Fitting a nanobody to a cyanobacterial adhesin-like protein

How does a binder cover a surface where greasy and charged side chains lie side by side? Burying hydrocarbon is usually rewarding, but stripping water from a charge is costly unless a partner replaces it. That is the problem posed by this site, made mostly of strands, on a surface-adhesin protein E-like domain-containing protein from Cyanophyceae.

Target sequence: MKKFLQLLTISCLLSVAPAARAVEWVQVVVNQVGDKFFVDRDTLDPKGNGDIVWFWEHREFLQPNNAFLEEDIGQPLYAVTVYRSVDCTNYSERQRQIIAYDREKRVIRRFNYGDTGRLYRPMNGSSSAQVLEYVCKQVSQ

Starting nanobody: QVQLVESGGGLVQAGGSLRLSCAASGFTFGHHPMYWYRQAPGKEREWVAAIITFFGSTEYADSVKGRFTISRDNAKNTVYLQMNSLKPEDTAVYYCYVFVRKDYWGQGTQVTVSA

The predicted pose of the binder on its target:
């Protein structure tokens, strides 16, 4: 009768292949109300001798922040992923694309402003200004 | 230079499947939203599917939900469109698209679904 049955351990050679390089989002700042600001360092895209930098930012809002958008989306806004460009000589910026998310991380709406996005200049010392300072410092190194 | 090159189109019978590929170069792949569009003869180009960055969400046009799946392979710099349960009305040229400072389109790949 066969009782030894393969109680033997199978030496499984676990070959963990290197994971494909994941998108690395750096948390740059958390503001006073708990909103988190992230930058995708790998998309920092300097032009004009580094004076103009295009990049992706992600913001997560602890409480809904519909005032972020000019358009009414008809529901609470909990996060945005924003394609921005900054002029590092004066810290003016444009929002080029916006992806808006609900509380369940589902896309509510996408906006493509491209070159028609308004110029903004964040208030000195604001979390938005700190993001631009981070971005401009990263490309000047 | 951003380049997008589609492949995998062809002729298929209704109910069949195809997988389209979009080989991408000249930008930080996987870090920008990427999209599939299609254009049938005599019609305007229409959005089909999107793959978004931060959360990795996918979005689909109502006409393809449940039948098409967008995905990406960052190691191969390639975006895919798996198309199942194909219908004659899916016949079109399919385009890969990305926005990296400006619009970039691939050359397109023809999909023809016979009745």
């Amino acid at each position: 009768m066969k009782k030894f049955l393969q109680l033997l351990t199978i030496s499984c050679l676990l070959s963990v292949a290197p994971a494909a390089r994941a998108v690395e989002w750096v948390q740059v700042v958390v503001n006073q109300v708990g909103d988190k600001f992230f930058v995708d360092r790998d998309t920092l895209d300097p032009k004009g001798n580094g004076d103009i930098v295009w990049f992706w930012e992600h913001r997560e809002f602890l409480q809904p922040n519909n005032a972020f958008l000019e358009e009414d989306i008809g529901q609470p806004l909990y996060a945005v992923t924003v394609y921005r460009s900054v002029d590092c000589t004066n810290y003016s910026e444009r929002q080029r694309q916006i992806i808006a998310y609900d509380r369940e991380k589902r896309v509510i709406r996408r906006f493509n402003y491209g070159d028609t996005g308004r110029l903004y200049r964040p208030m000195n010392g604001s979390s938005s200004a700190q993001v631009l300072e981070y971005v401009c410092k990263q490309v000047s190194q | 230079q951003v380049q997008l090159v589609e492949s995998g189109g062809g002729l298929v019978q209704a109910g069949g499947s195809l997988r389209l590929s979009c080989a991408a170069s000249g930008f930080t792949f996987g870090h920008h939203p990427m999209y599939w569009y299609r254009q049938a003869p005599g019609k305007e180009r229409e959005w089909v599917a999107a793959i978004i960055t931060f959360f990795g969400s996918t979005e689909y046009a109502d006409s393809v939900k449940g039948r098409f799946t967008i995905s990406r392979d960052n190691a191969k710099n390639t975006v895919y469109l798996q198309m199942n349960s194909l219908k004659p009305e899916d016949t079109a040229v399919y385009y890969c698209y990305v926005f990296v400072r400006k619009d970039y389109w691939g050359q397109g790949t023809q999909v023809t679904v016979s009745a």

All structures and binding outcomes here come from computation, and none has been measured. Residues are numbered sequentially along each chain, not by an antibody scheme. Each mutant carries one mutation in the nanobody and is compared with the parent sequence, the best design up to that point. The CDRs are the nanobody's three binding loops.

Problem: What is the expected effect on binding of Tyr97Leu, at the base of CDR3?

Solution: It is expected to diminish binding greatly, so the parent sequence stays. Tyr97 only grazes the target's Asn112, and leucine makes no lasting contact. The binder's framework Trp47 also loses the target's Arg110. So little direct contact hardly explains the penalty; the ring may instead support the nanobody's own binding face.

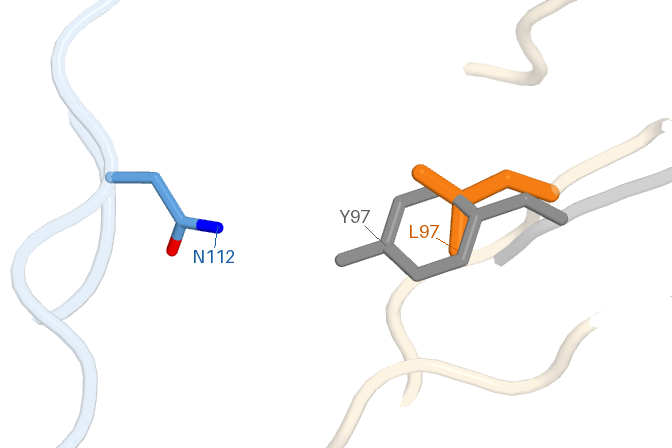
Tyr97Leu beside target Asn112, with the old side chain gray, the new one orange and target residues blue. Here and below, any dashes link polar atoms that lie close in one sampled model; the description keeps to bonds found in a majority of the models.

Problem: Characterise the effect of Tyr35Phe, in CDR1.

Solution: Neutral: predicted binding is essentially unaltered, and Tyr35 remains. Either ring rests against the target's Arg110, suggesting that the hydroxyl adds little.

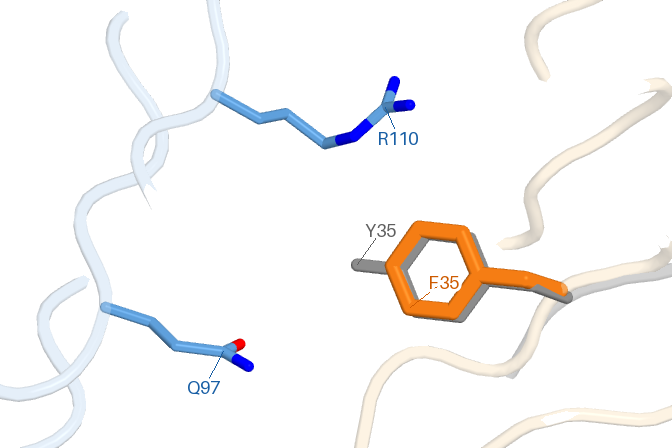
Tyr35Phe with target Gln97 and Arg110.

Problem: True or false: Phe54Val, in CDR2, changes binding very little.

Solution: False; predicted binding improves, and this mutant becomes the parent sequence. Phenylalanine lies against the target's Trp25, Phe38 and His58, while valine keeps only Trp25 and His58. Since less contact does better, a compact branched group probably fits among these rings more comfortably.

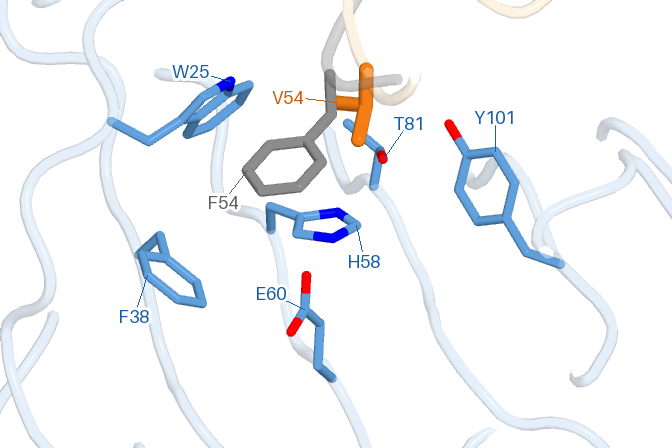
Phe54Val with target Trp25, Phe38 and His58.

Problem: Describe how the Phe55Tyr mutant, also altered in CDR2, binds compared with the parent sequence.

Solution: It is predicted to bind more tightly, and Tyr55 is carried forward. The ring still nestles against the target's His58, Tyr101 and Lys105, and now hydrogen bonds form to His58 and Glu60. The hydroxyl is the only addition, so these bonds are the likely source of the gain.

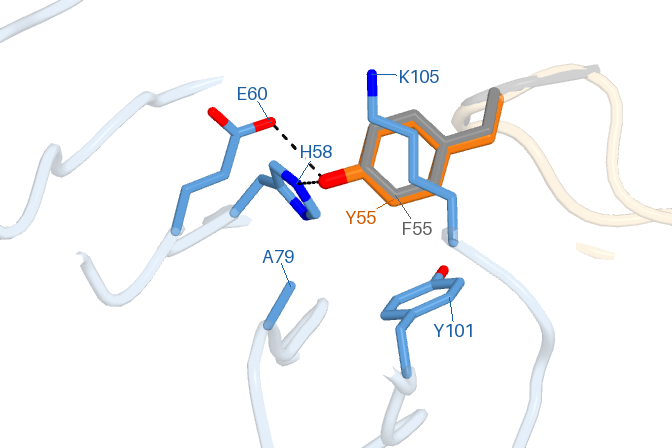
Phe55Tyr with target His58, Glu60, Tyr101 and Lys105.

Problem: What should we expect from His31Phe, in CDR1?

Solution: Binding is expected to weaken sharply, and His31 stays. Histidine touches the target's Val23, Asp40, Asp42 and Thr43, hydrogen bonding to Asp40. Phenylalanine leaves Asp42 and Thr43 for Trp25 and Trp56, and bonds to Asp40 only through backbone. Contacts elsewhere rearrange, including a new salt bridge from binder Glu59 to target Arg110. This acidic corner seems to need a polar ring.

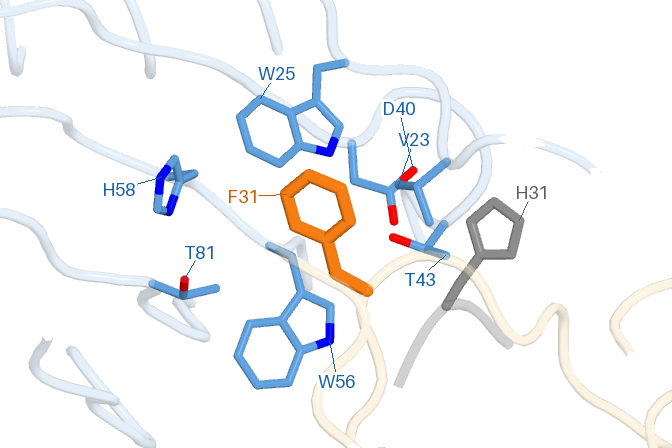
His31Phe with target Val23, Trp25, Asp40, Thr43 and Trp56.

Problem: How would you characterise Phe99Val, in CDR3?

Solution: As neutral: modelled binding hardly moves, and Phe99 is retained. Valine keeps the target's Tyr83 and Gln97 but gives up Gly114, while the binder's His32 slips off Tyr83. The full ring appears dispensable.

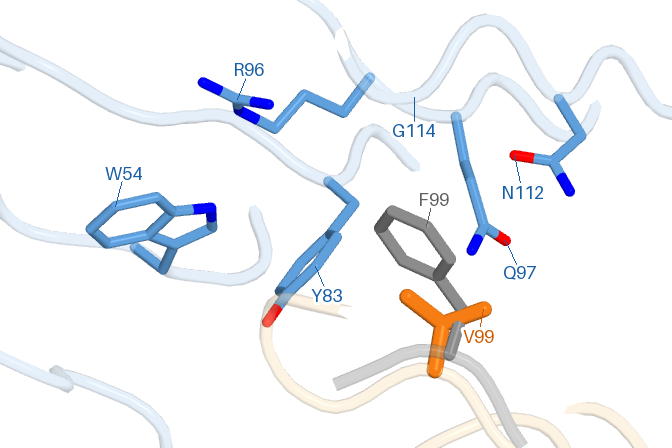
Phe99Val with target Tyr83, Gln97 and Gly114.

Problem: True or false: Tyr35Arg, in CDR1, makes little difference to binding.

Solution: False; predicted binding deteriorates badly, and the mutation is dropped. A ring lying against the target's Arg110 gives way to a second positive charge beside it. The binder's Pro33 loses target Ile99, and new contacts from binder His32 to Thr43 and Glu59 to Arg110 do not compensate. Because phenylalanine is tolerated here, charge repulsion and the missing ring are the plausible causes.

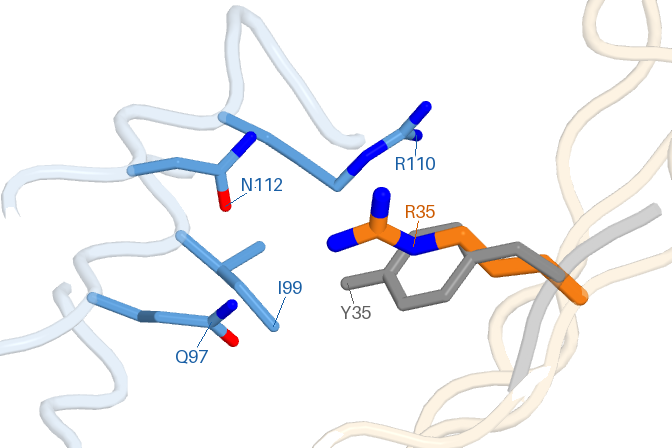
Tyr35Arg with target Ile99 and Arg110.

Problem: How does the Thr28Ile mutant, altered in CDR1, compare with the parent sequence?

Solution: It is predicted to bind more weakly, so Thr28 stays. Threonine brushes the target's Asp42 and Thr43, isoleucine brushes only Asp42, and the binder's Pro33 again loses target Ile99. Hydrocarbon may suit this polar rim poorly, though such faint contacts leave the cause uncertain.

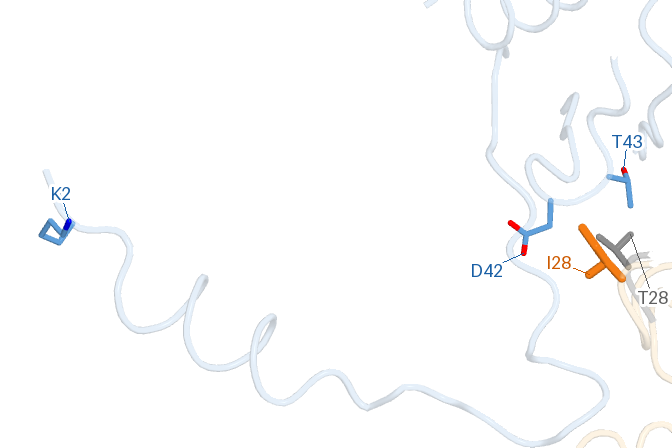
Thr28Ile with target Asp42 and Thr43.

Problem: In brief, what is Arg101Gln, in CDR3, expected to do?

Solution: It is expected to reduce binding severely, and Arg101 is kept. Arginine lies along the target's Asp45, Lys47 and Trp54, forming a salt bridge with Asp45 and a backbone hydrogen bond with Tyr83. Glutamine merely skims Trp54 and Tyr83. The binder also loses His32's hydrogen bond to target Trp56 and Trp47's contact with Arg110. Arginine's reach and charge apparently outweigh any repulsion from nearby Lys47.

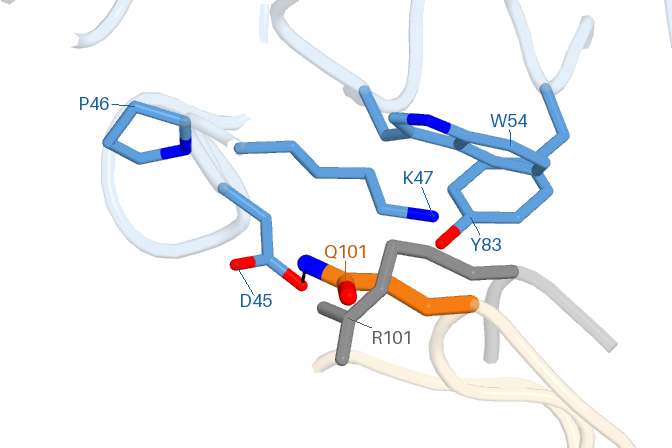
Arg101Gln with target Asp45, Lys47, Trp54 and Tyr83.

Problem: Characterise the effect of Pro33Gly, in CDR1.

Solution: Strongly unfavourable: predicted binding suffers, and the parent sequence stands. Proline sits against the target's Trp56 and Ile99, whereas the glycine mutant cannot be placed reliably on the target. Glycine removes both a nonpolar ring and a backbone restraint, and either loss could matter.

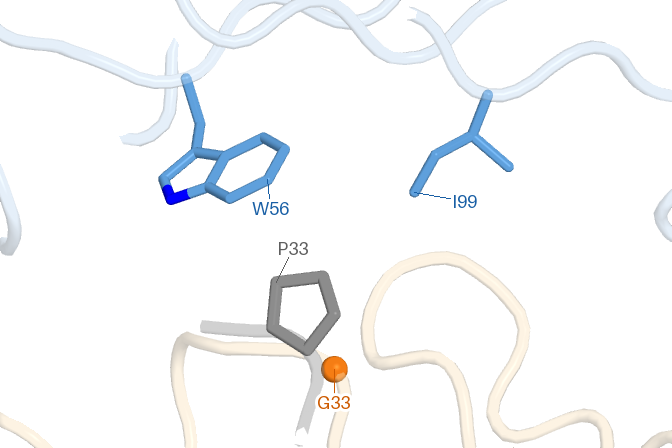
Pro33Gly with target Trp56 and Ile99.

Problem: True or false: Val54Ala, in CDR2, leaves binding much as it is.

Solution: False; modelled binding falls steeply, and Val54 remains. Valine presses on the target's Trp25 and His58, but alanine only grazes them, along with Thr81 and Tyr101. The nanobody shifts, pulling its His31 off target Asp42 and Thr43 and its Trp47 off Arg110. This position seems to have an optimal size, with phenylalanine too large and alanine too small.

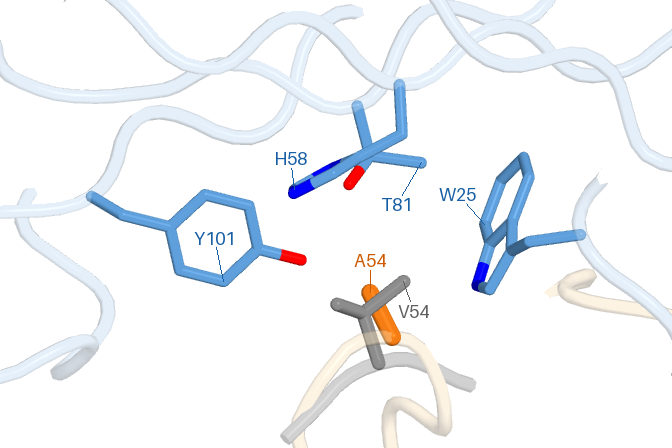
Val54Ala with target Trp25, His58, Thr81 and Tyr101.

Problem: Describe how Tyr35Phe, in CDR1, fares now that the parent sequence carries Val54 and Tyr55.

Solution: The mutant is predicted to bind about as the parent sequence does, and is not adopted. Both rings again meet the target's Arg110, so the hydroxyl looks optional in this background too.

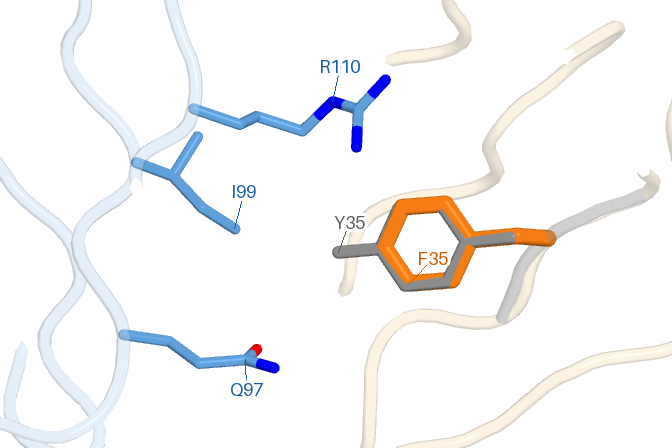
Tyr35Phe with target Gln97, Ile99 and Arg110.

Problem: What is the expected effect of Asp103Pro, in CDR3?

Solution: It is expected to have little or no effect, and Asp103 stays. Aspartate has only a glancing contact with the target's Asn112, and proline has no persistent one. There is probably little here to lose.

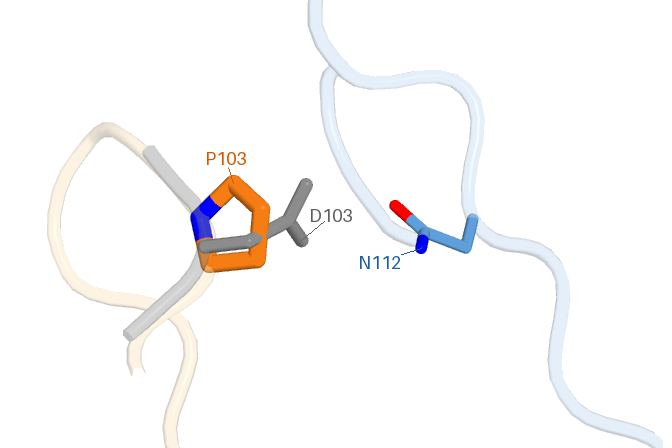
Asp103Pro with target Asn112.

Problem: Characterise the effect of Ile52Phe, in CDR2.

Solution: Favourable: predicted binding improves, and Phe52 joins the parent sequence. Isoleucine reaches only the target's Ile99, while phenylalanine spans Ile99, Val107 and Arg110. The binder's Val54 gains target Tyr101 and its Glu59 pairs with Arg110, although its Phe99 loses Gly114. That salt bridge also appears in two much poorer mutants, so broader packing by the ring is the likelier explanation.

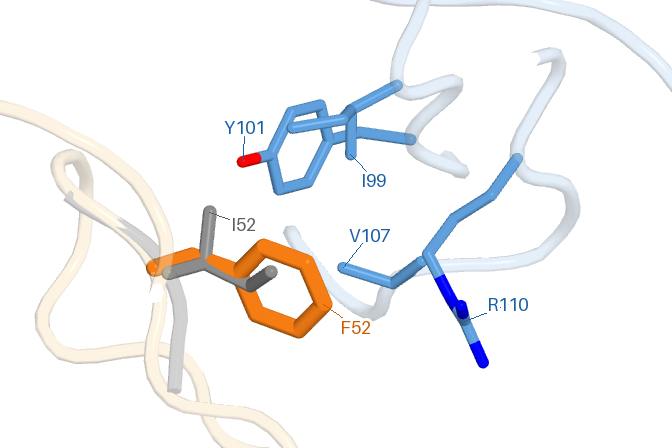
Ile52Phe with target Ile99, Tyr101, Val107 and Arg110.

Problem: True or false: Tyr55Lys, in CDR2, scarcely changes binding.

Solution: False; predicted binding deteriorates greatly, and Tyr55 is kept. No dependable bound arrangement emerges, so lysine's contacts are unknown. It could in principle pair with the target's Glu60, but it lacks the ring that tyrosine lays against His58, Tyr101 and Lys105, and might be repelled by Lys105.

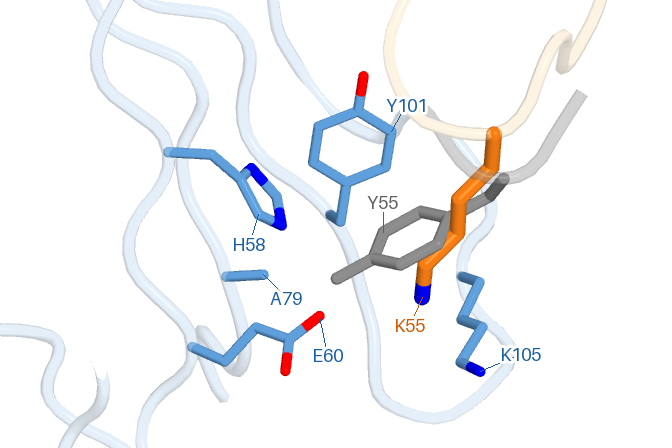
Tyr55Lys, overlaid on the parent sequence's pose, with target His58, Glu60, Tyr101 and Lys105.

The best design overall combines Phe54Val, Phe55Tyr and Ile52Phe, all in CDR2. It is predicted to bind far better than the starting nanobody, with a confidently modelled interface.

Final nanobody: QVQLVESGGGLVQAGGSLRLSCAASGFTFGHHPMYWYRQAPGKEREWVAAIFTVYGSTEYADSVKGRFTISRDNAKNTVYLQMNSLKPEDTAVYYCYVFVRKDYWGQGTQVTVSA

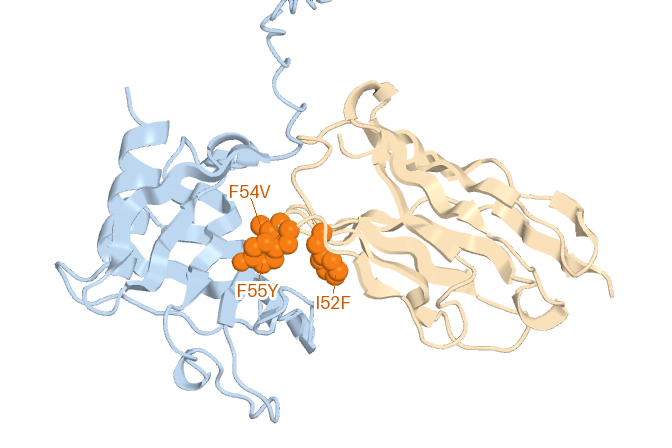
The final complex, with the target pale blue, the binder pale orange and side chains that differ from the start as orange spheres.

What, then, does this target want? In CDR2, the predictions favour a broad ring at binder position 52 across the target's Ile99, Val107 and Arg110, and a medium branched side chain at 54 against Trp25 and His58. At 55 they favour tyrosine, whose ring packs while its hydroxyl reaches the target's His58 and Glu60.

Elsewhere they favour keeping the binder's polar His31 at target Asp40, its Pro33 on Trp56 and Ile99, an uncharged ring at 35 beside Arg110, and its Arg101 paired with Asp45. The binder's Tyr97 is also worth preserving despite its scant contact, while positions 99 and 103 tolerate the replacements tried. The predictions argue against positive charge at binder positions 35 and 55, purely nonpolar side chains at 28 and 31, glycine at 33, and shrinking 54 to alanine.